# One Nanobody, One Target, Swap by Swap

The target was an N-terminal phage integrase SAM-like domain-containing protein from Bacillota, possibly one domain of a longer chain. The binder was a nanobody, numbered sequentially along its chain rather than by an antibody scheme.

Every pose and every ranking here came from computation on predicted structures; nothing was measured in a laboratory.

Target sequence: MTFADFIQLYMKDFEERVKPSTKANKVHPIELKIILFFGKKVLEGIKPTDVHKWQNELKNYRNKNSEGYSETYLRSINNQLTAIFNYAVKYYGLKENPCHKAGTSL

Starting nanobody: QVQLAESGGGLVQPGGSLRLSCSASGGTDDVQYMGWYRQAPGKQRELVASIILGSLPITNYADSVKGRFTISRDNVEKRVYLEMNNLKPEDTAVYYCNARTFRGDYWGQGTQVTVSS

In silico complex, binder last:
């Protein structure tokens, strides 16, 4: 199962707890940045080194105006990734959260 | 370098339908997101619909088009469609195809959609 496939299950499980009138095909900008990096990777094959590489690429990212992401945004997106993997550990049989061993580079 | 080509725009009466197509070529291996944006005269470009490519695609729609527009892909993955039904004059805009990778965004040149009686 790829990370993108897992995100579908994650979103579906959340949607089953919300009334249909509030259901949306909602991919928040934070989740998209996560999916764009991890989406094609096999969920159980994502290692702490993959997370560390992702963190470093976000820290070093610059747009066309040479602007990087804010520290608040970097913290939020890292927290979101951690929460997604915690959910996988808790409910979907992932053995360990790779974010815990990657360290916090912000 | 991703190149995007839109087609399928045109003039249609209110209540009519159009199908837009967008193909991506070039270095497309990292393309995992494709979307349709639109820009009406004097307005900012806005998201219409998007799809995250994969075996279980994830779609998003603007509230103004939910139930009327459908984004889909073909089996080759790097071509997406926007099926637009029950078109309204407010849908009149230039429609742009967008592809996103972890490293950057790519845009097509746009296709005009005009809805008028």
């Amino acid at each position: 199962m790829t990370f993108a496939d897992f995100i579908q299950l994650y979103m579906k499980d959340f949607e089953e707890r919300v009334k249909p009138s509030t259901k949306a095909n909602k991919v928040h900008p934070i989740e998209l940045k996560i999916i764009l990096f991890f989406g094609k990777k096999v969920l159980e094959g994502i290692k702490p080194t993959d997370v560390h590489k992702w963190q470093n690429e976000l820290k070093n990212y610059r747009n066309k105006n040479s602007e990087g992401y804010s520290e608040t945004y970097l913290r939020s997106i890292n927290n979101q990734l951690t929460a997604i993997f915690n959910y996988a550990v808790k409910y979907y049989g992932l053995k360990e959260n790779p974010c815990h061993k990657a360290g916090t580079s912000l | 370098q991703v190149q995007l080509a839109e087609s399928g725009g045109g003039l249609v009466q209110p209540g009519g339908s159009l199908r837009l197509s967008c193909s991506a070529s070039g270095g497309t291996d990292d393309v995992q997101y494709m979307g349709w944006y639109r820009q009406a005269p004097g307005k900012q470009r806005e998201l219409v619909a998007s799809i995250i490519l994969g075996s279980l695609p994830i779609t998003n729609y603007a509230d103004s088009v939910k139930g009327r527009f459908t984004i889909s892909r073909d089996n080759v993955e790097k071509r997406v469609y926007l099926e637009m039904n029950n078109l309204k004059p407010e849908d009149t805009a230039v429609y742009y195809c967008n592809a996103r990778t972890f490293r950057g965004d790519y845009w097509g040149q746009g296709t005009q959609v005009t809805v008028s009686s």

How did the starting design sit? The model gave no placement worth trusting, so none of its loops could be assigned a partner on the target. It was the first "best design so far", and each step was compared with whichever design held that title.

## p.Ile52Val

The first swap was in CDR2, where Ile52 had no dependable contacts to report. Valine kept the greasy character but was one carbon shorter.

The variant ranked worse, so the starting design stayed in place. Val52 had no trustworthy placement either. The lost bulk may have mattered, though no contact showed it.

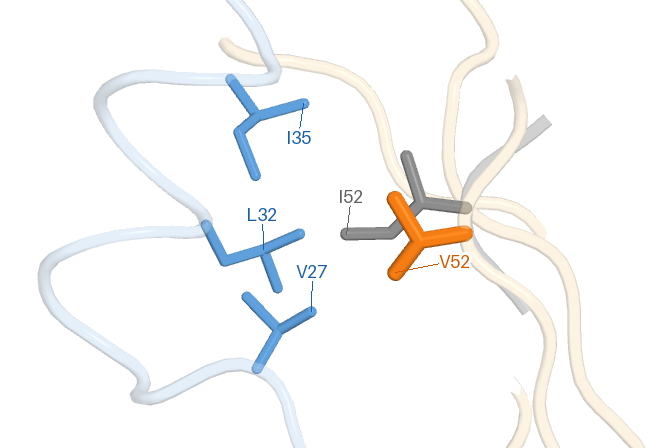
Close-up of p.Ile52Val with target residues Val27, Leu32 and Ile35; old side chain gray, new one orange, target blue. The close-ups each come from a single predicted structure, whose polar contacts are dashed; the discussion ignores those that don't recur across predictions.

## p.Gln32Asn, p.Leu56Phe and p.Thr59Ser

This step shortened Gln32 in CDR1, put an aromatic ring in place of Leu56 in CDR2, and trimmed Thr59, also in CDR2. None of the three had a reliable partner beforehand.

Predicted affinity was lower, and the starting design was kept. The pose remained uncertain, so the contacts could not say which swap did the harm.

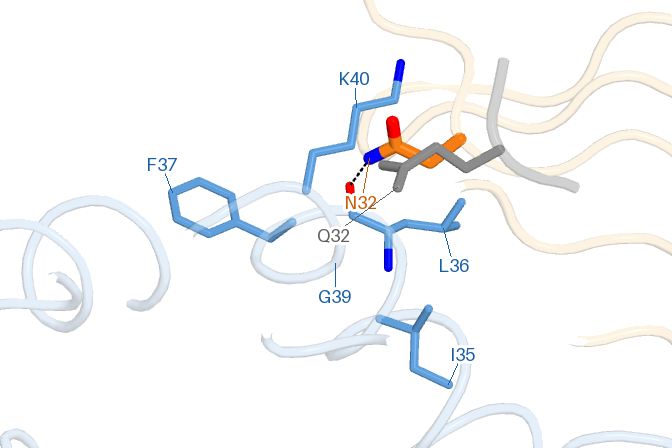
Close-up of p.Gln32Asn, with target residues Ile35, Leu36, Phe37, Gly39 and Lys40.

## p.Arg100Asn

Next came CDR3. Arg100, long and positively charged, gave way to the short, neutral asparagine. Its earlier contacts were unknown.

The swap was predicted to be harmful, and the best design so far did not change. With no clear pose for Asn100, losing either reach or charge could have been to blame.

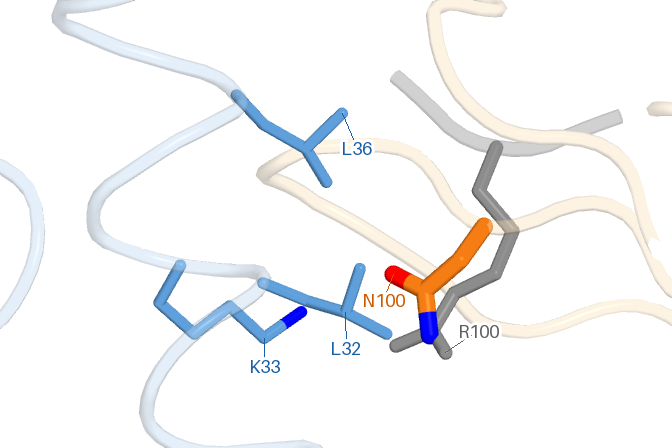
Close-up of p.Arg100Asn, with target residues Leu32, Lys33 and Leu36.

## p.Ile52Val and p.Arg100Leu

The CDR2 valine returned, now paired with a greasy leucine at position 100 in CDR3. Neither original residue had a settled contact.

The pair was inferior by the score and was dropped. Val52 had already ranked worse alone, so this step said little about Leu100, and the uncertain pose added nothing.

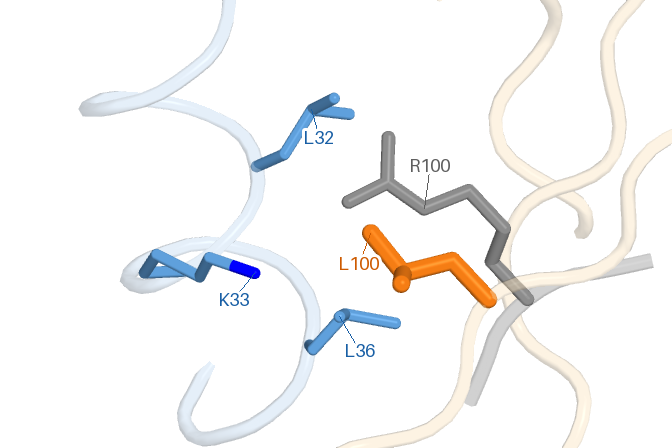
Close-up of p.Arg100Leu, with target residues Leu32, Lys33 and Leu36.

## p.Gln32Trp, p.Phe102Trp and p.Arg103Asp

Two large tryptophans went in, one for Gln32 in CDR1 and one for Phe102 in CDR3. Beside the second, Arg103 became aspartate, reversing its charge. The old contacts were again unresolved.

The trio was predicted to bind more weakly, and the starting design held on. Its placement was no clearer. The reversed charge was one possible cause, but the swaps were never separated.

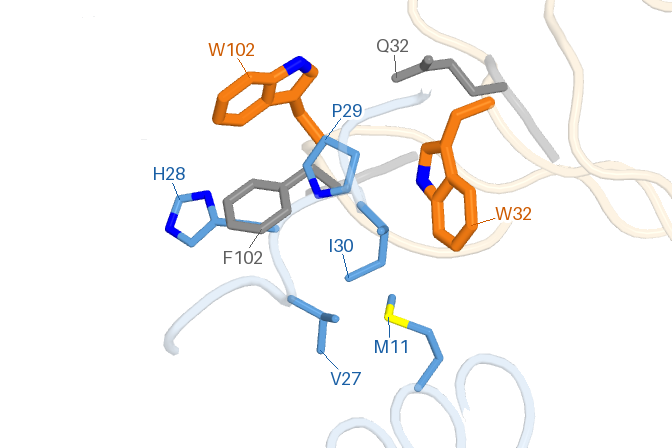
Close-up of p.Phe102Trp and p.Gln32Trp, the old binder laid onto the new pose, with target residues Met11, Val27, His28, Pro29 and Ile30.

## p.Leu56Pro

Position 56 in CDR2 came up again, this time alone. Leu56, with no dependable contact, became proline.

The variant ranked better and became the best design so far. The backbone of Pro56 now hydrogen-bonded to the target's Gln8. Because the backbone made that bond, the contacts did not show what the proline side chain itself contributed.

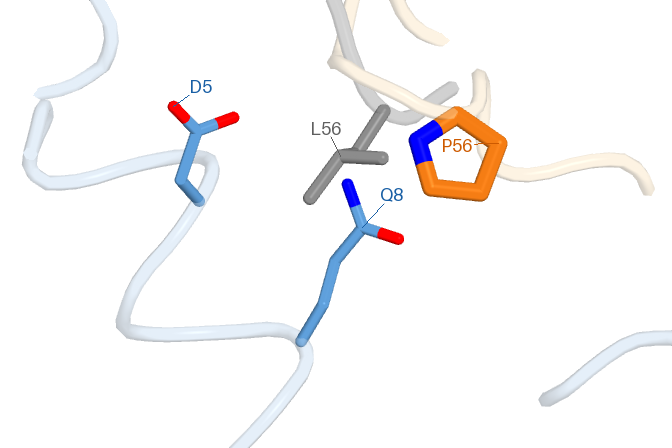
Close-up of p.Leu56Pro, with target residues Asp5 and Gln8.

## p.Gly54Asn, p.Thr101Met and p.Phe102Met

There were now contacts to describe. In CDR2, Gly54 grazed the target's Asp5 and Gln8. In CDR3, Thr101 brushed Leu36, while Phe102 was heavily engaged: its side chain lay against Lys33, Leu36, Phe37, Trp54, Glu57 and Leu58, and its backbone hydrogen-bonded to Lys33. Asparagine replaced the glycine, and methionine replaced the other two.

The result was far worse by the score, and the proline design was kept. No reliable contacts remained at any of the three positions. Losing the aromatic ring at 102 was a plausible cause, but not an isolated one.

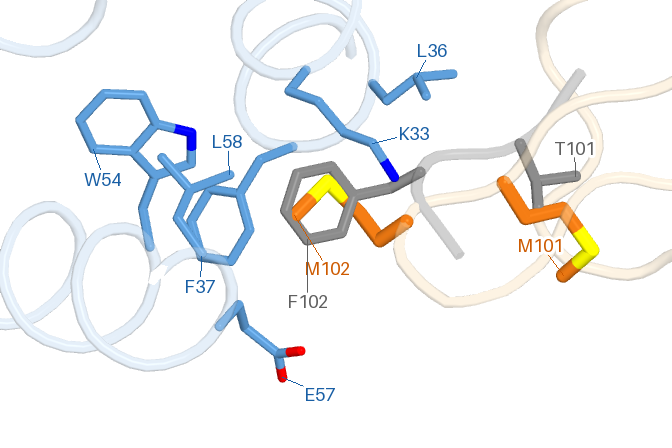
Close-up of p.Phe102Met and p.Thr101Met, with target residues Lys33, Leu36, Phe37, Trp54, Glu57 and Leu58.

## p.Thr101Asp

Thr101 was then changed alone, to a negatively charged aspartate. It had only a light touch on the target's Leu36.

Predicted affinity was lower, and the proline design stayed. Asp101 touched Leu36 just as lightly. Elsewhere, the binder's Asp30 lost its salt bridge with Lys40, while the Gln32 side chain gained a hydrogen bond to the Lys40 backbone and Asn60 settled against Lys26. A charged group probably gained little beside a greasy leucine.

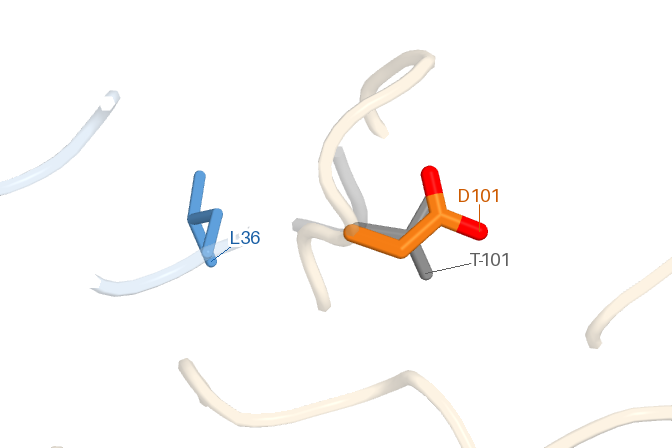
Close-up of p.Thr101Asp, with target residue Leu36.

## p.Pro56Ser

This step replaced Pro56, whose backbone held the hydrogen bond to Gln8, with small, polar serine.

It ranked worse, and Pro56 was retained. The model no longer offered a dependable pose, so the bond to Gln8 could not be counted on. The contacts did not explain why serine failed to keep it.

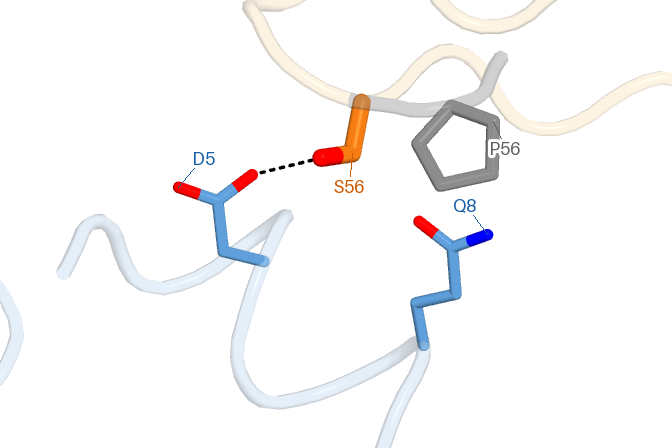
Close-up of p.Pro56Ser, with target residues Asp5 and Gln8.

## p.Gln32Leu, p.Arg100Gln and p.Gly104Asp

In CDR1, Gln32 rested against Lys40 and became leucine. In CDR3, Arg100 skimmed the target's Leu32 and Leu36 and became glutamine, while Gly104, with no steady contact, became aspartate.

Together they were predicted to bind more tightly, and all three were carried forward. The binder's Leu32 now reached Leu36, Gly39 and Lys40. Gln100 kept its light touches, and Asp104 found no steady partner. There were costs: Asp30 lost its salt bridge with Lys40, Ile58 left Val27, and Arg103 sat near the like-charged Lys53. A greasy residue facing Leu36 probably helped, though the credit could not be divided.

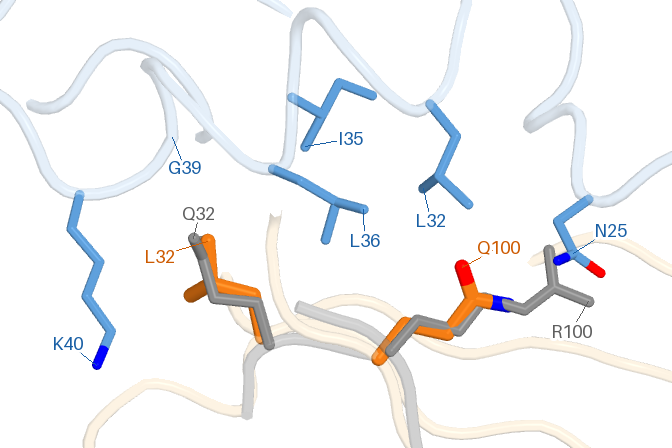
Close-up of p.Gln32Leu and p.Arg100Gln, with target residues Asn25, Leu32, Ile35, Leu36, Gly39 and Lys40.

## p.Gly54Ile and p.Asp105Ser

Gly54 in CDR2, with no side chain to offer, just reached Asp5. It became isoleucine. Asp105 in CDR3, which had no steady contact, became serine.

The pair was superior by the score and became the best design so far. Ile54 nestled against Ala4 and Gln8, although the backbone of Ser55 gave up a hydrogen bond to Asp5. Ser105 still touched nothing steadily. The new greasy contact with Ala4 was the likelier source of the gain, but the swaps were not tested apart.

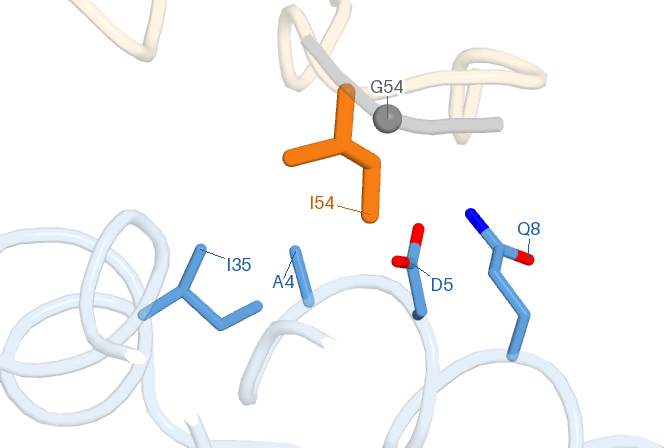
Close-up of p.Gly54Ile, with target residues Ala4, Asp5, Gln8 and Ile35.

## p.Ser50Gln, p.Ser55Leu and p.Pro56Thr

Three CDR2 residues changed at once. Ser50 grazed His28, Ser55 grazed Asp5 and Gln8, and Pro56 both lay against Gln8 and hydrogen-bonded to it through its backbone. They became glutamine, leucine and threonine.

The variant ranked far worse and was set aside. All three positions lost their reliable contacts. The bulkier side chains at 50 and 55 may have crowded the loop, but the culprit was not isolated.

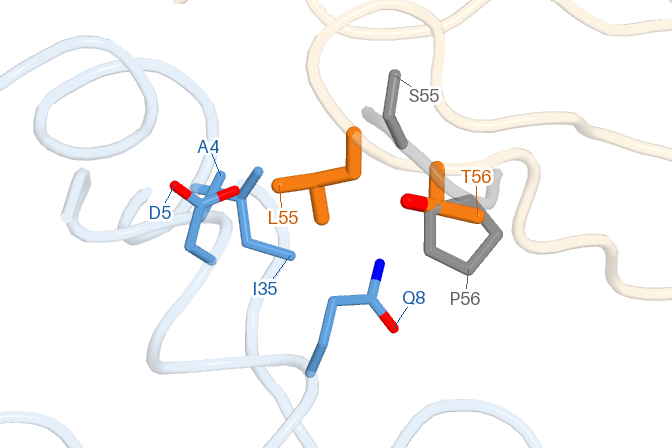
Close-up of p.Ser55Leu and p.Pro56Thr, the variant laid onto the earlier design's pose, with target residues Ala4, Asp5, Gln8 and Ile35.

## p.Pro56Asn

Here Pro56 alone became asparagine, a polar residue in place of the one resting on Gln8.

The swap was predicted to be harmless: the ranking was about the same, and Pro56 stayed. Asn56 kept both the backbone hydrogen bond and the packing against Gln8, which fits the level result.

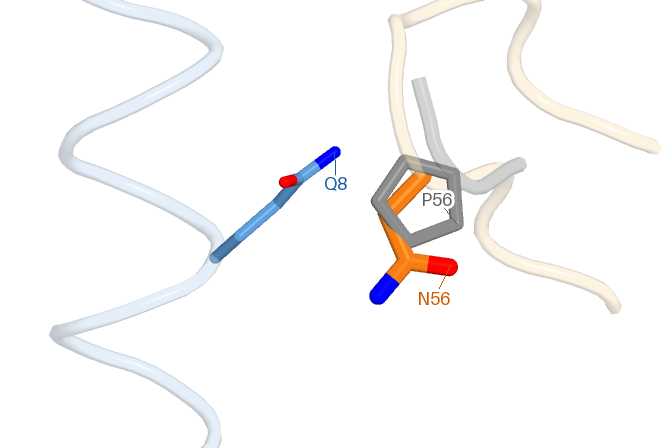
Close-up of p.Pro56Asn, with target residue Gln8.

## p.Tyr33Phe

In CDR1, Tyr33 leaned on the target's Leu32. Phenylalanine kept the ring and removed only the hydroxyl.

Predicted affinity was essentially unchanged, and the tyrosine was kept. Phe33 held the same contact, although the binder's own Leu32 no longer touched Leu36. The ring probably mattered more here than the hydroxyl.

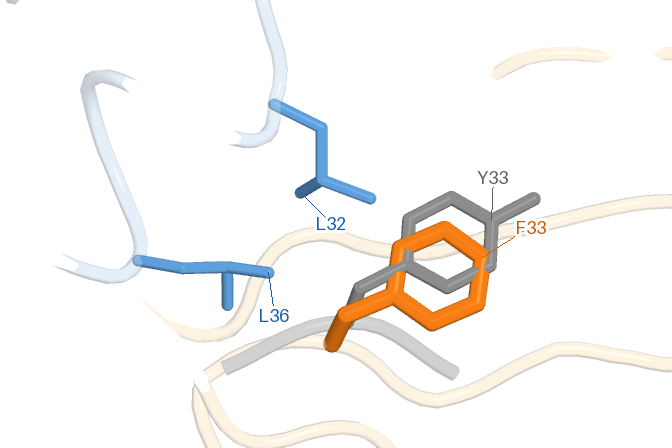
Close-up of p.Tyr33Phe, with target residues Leu32 and Leu36.

## p.Ile54Gln and p.Phe102Tyr

Ile54, resting on Ala4 and Gln8, became the polar glutamine. Phe102, still set among Lys33, Leu36, Phe37, Trp54, Glu57 and Leu58 with its backbone bonded to Lys33, gained a hydroxyl as tyrosine.

The pair ranked far worse, and the best design so far stood. Neither new residue had a dependable contact. Adding polarity at two largely greasy contacts was a likely problem, with the blame unshared between them.

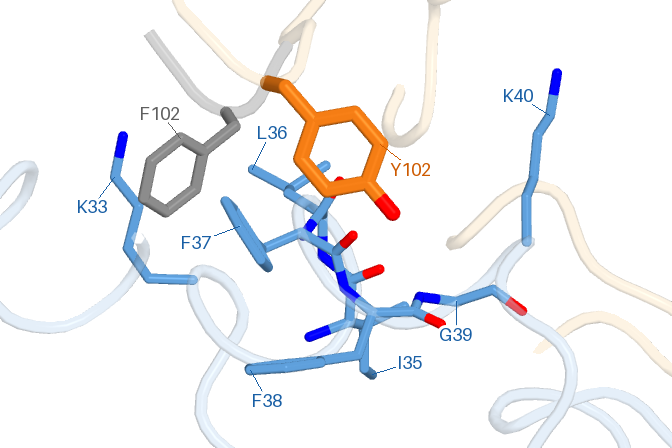
Close-up of p.Phe102Tyr, the variant laid onto the earlier design's pose, with target residues Lys33, Ile35, Leu36, Phe37, Phe38, Gly39 and Lys40.

## p.Leu32Met and p.Ile58Thr

The binder's Leu32 in CDR1 lay against Leu36 and Lys40, and became methionine. Ile58 in CDR2 lay against Met11, and became the smaller, more polar threonine.

The variant was predicted to bind more weakly and was not adopted. Met32 kept both of its partners, whereas Thr58 lost Met11 and only skimmed Gln8. That pointed toward position 58, without proving it.

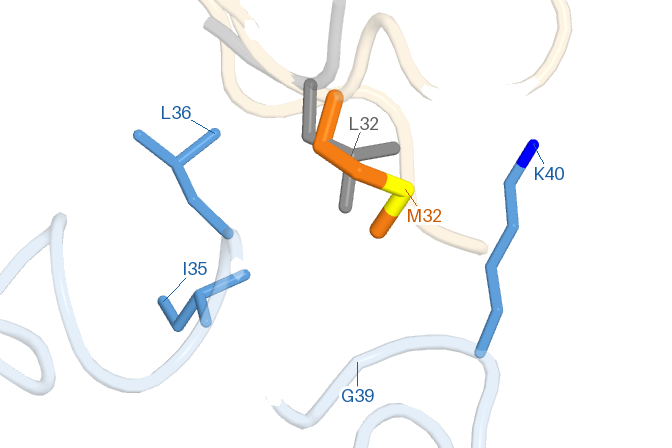
Close-up of p.Leu32Met, with target residues Ile35, Leu36, Gly39 and Lys40.

## The overall best

The overall best was the design from the p.Gly54Ile and p.Asp105Ser step, which also carried p.Leu56Pro, p.Gln32Leu, p.Arg100Gln and p.Gly104Asp. It ranked far better than the start, with moderate confidence in its predicted interface.

Best design: QVQLAESGGGLVQPGGSLRLSCSASGGTDDVLYMGWYRQAPGKQRELVASIILISPPITNYADSVKGRFTISRDNVEKRVYLEMNNLKPEDTAVYYCNAQTFRDSYWGQGTQVTVSS

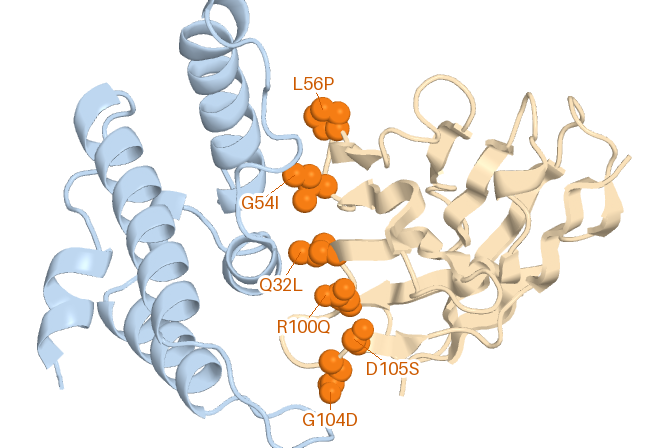
The whole final complex, target pale blue and binder pale orange, with side chains that differ from the start as orange spheres.

## What this target wanted from a binder

The predictions favored a greasy, aromatic anchor at position 102. Phe102 filled the site around Leu36, Phe37, Trp54 and Leu58, and every bundle that replaced it, with tryptophan, methionine or tyrosine, ranked worse. Next to it, Arg103 formed a salt bridge with Glu57, so a positive charge looked worth keeping there.

CDR2 favored greasy side chains at three positions: Ile52 against His28, Leu32 and Ile35; Ile54 against Ala4 and Gln8; and Ile58 against Met11. Only the loss at 52 was seen in isolation. At 56, proline and asparagine both kept the backbone bond to Gln8, while serine did not.

In CDR1, a greasy residue at 32 suited Leu36, and an aromatic ring at 33 suited the target's Leu32. Asp29 added a backbone hydrogen bond to Lys40.

The predictions advised against aspartate at 101 and, more tentatively, against polar residues at 54 and 58 or added bulk at 50 and 55.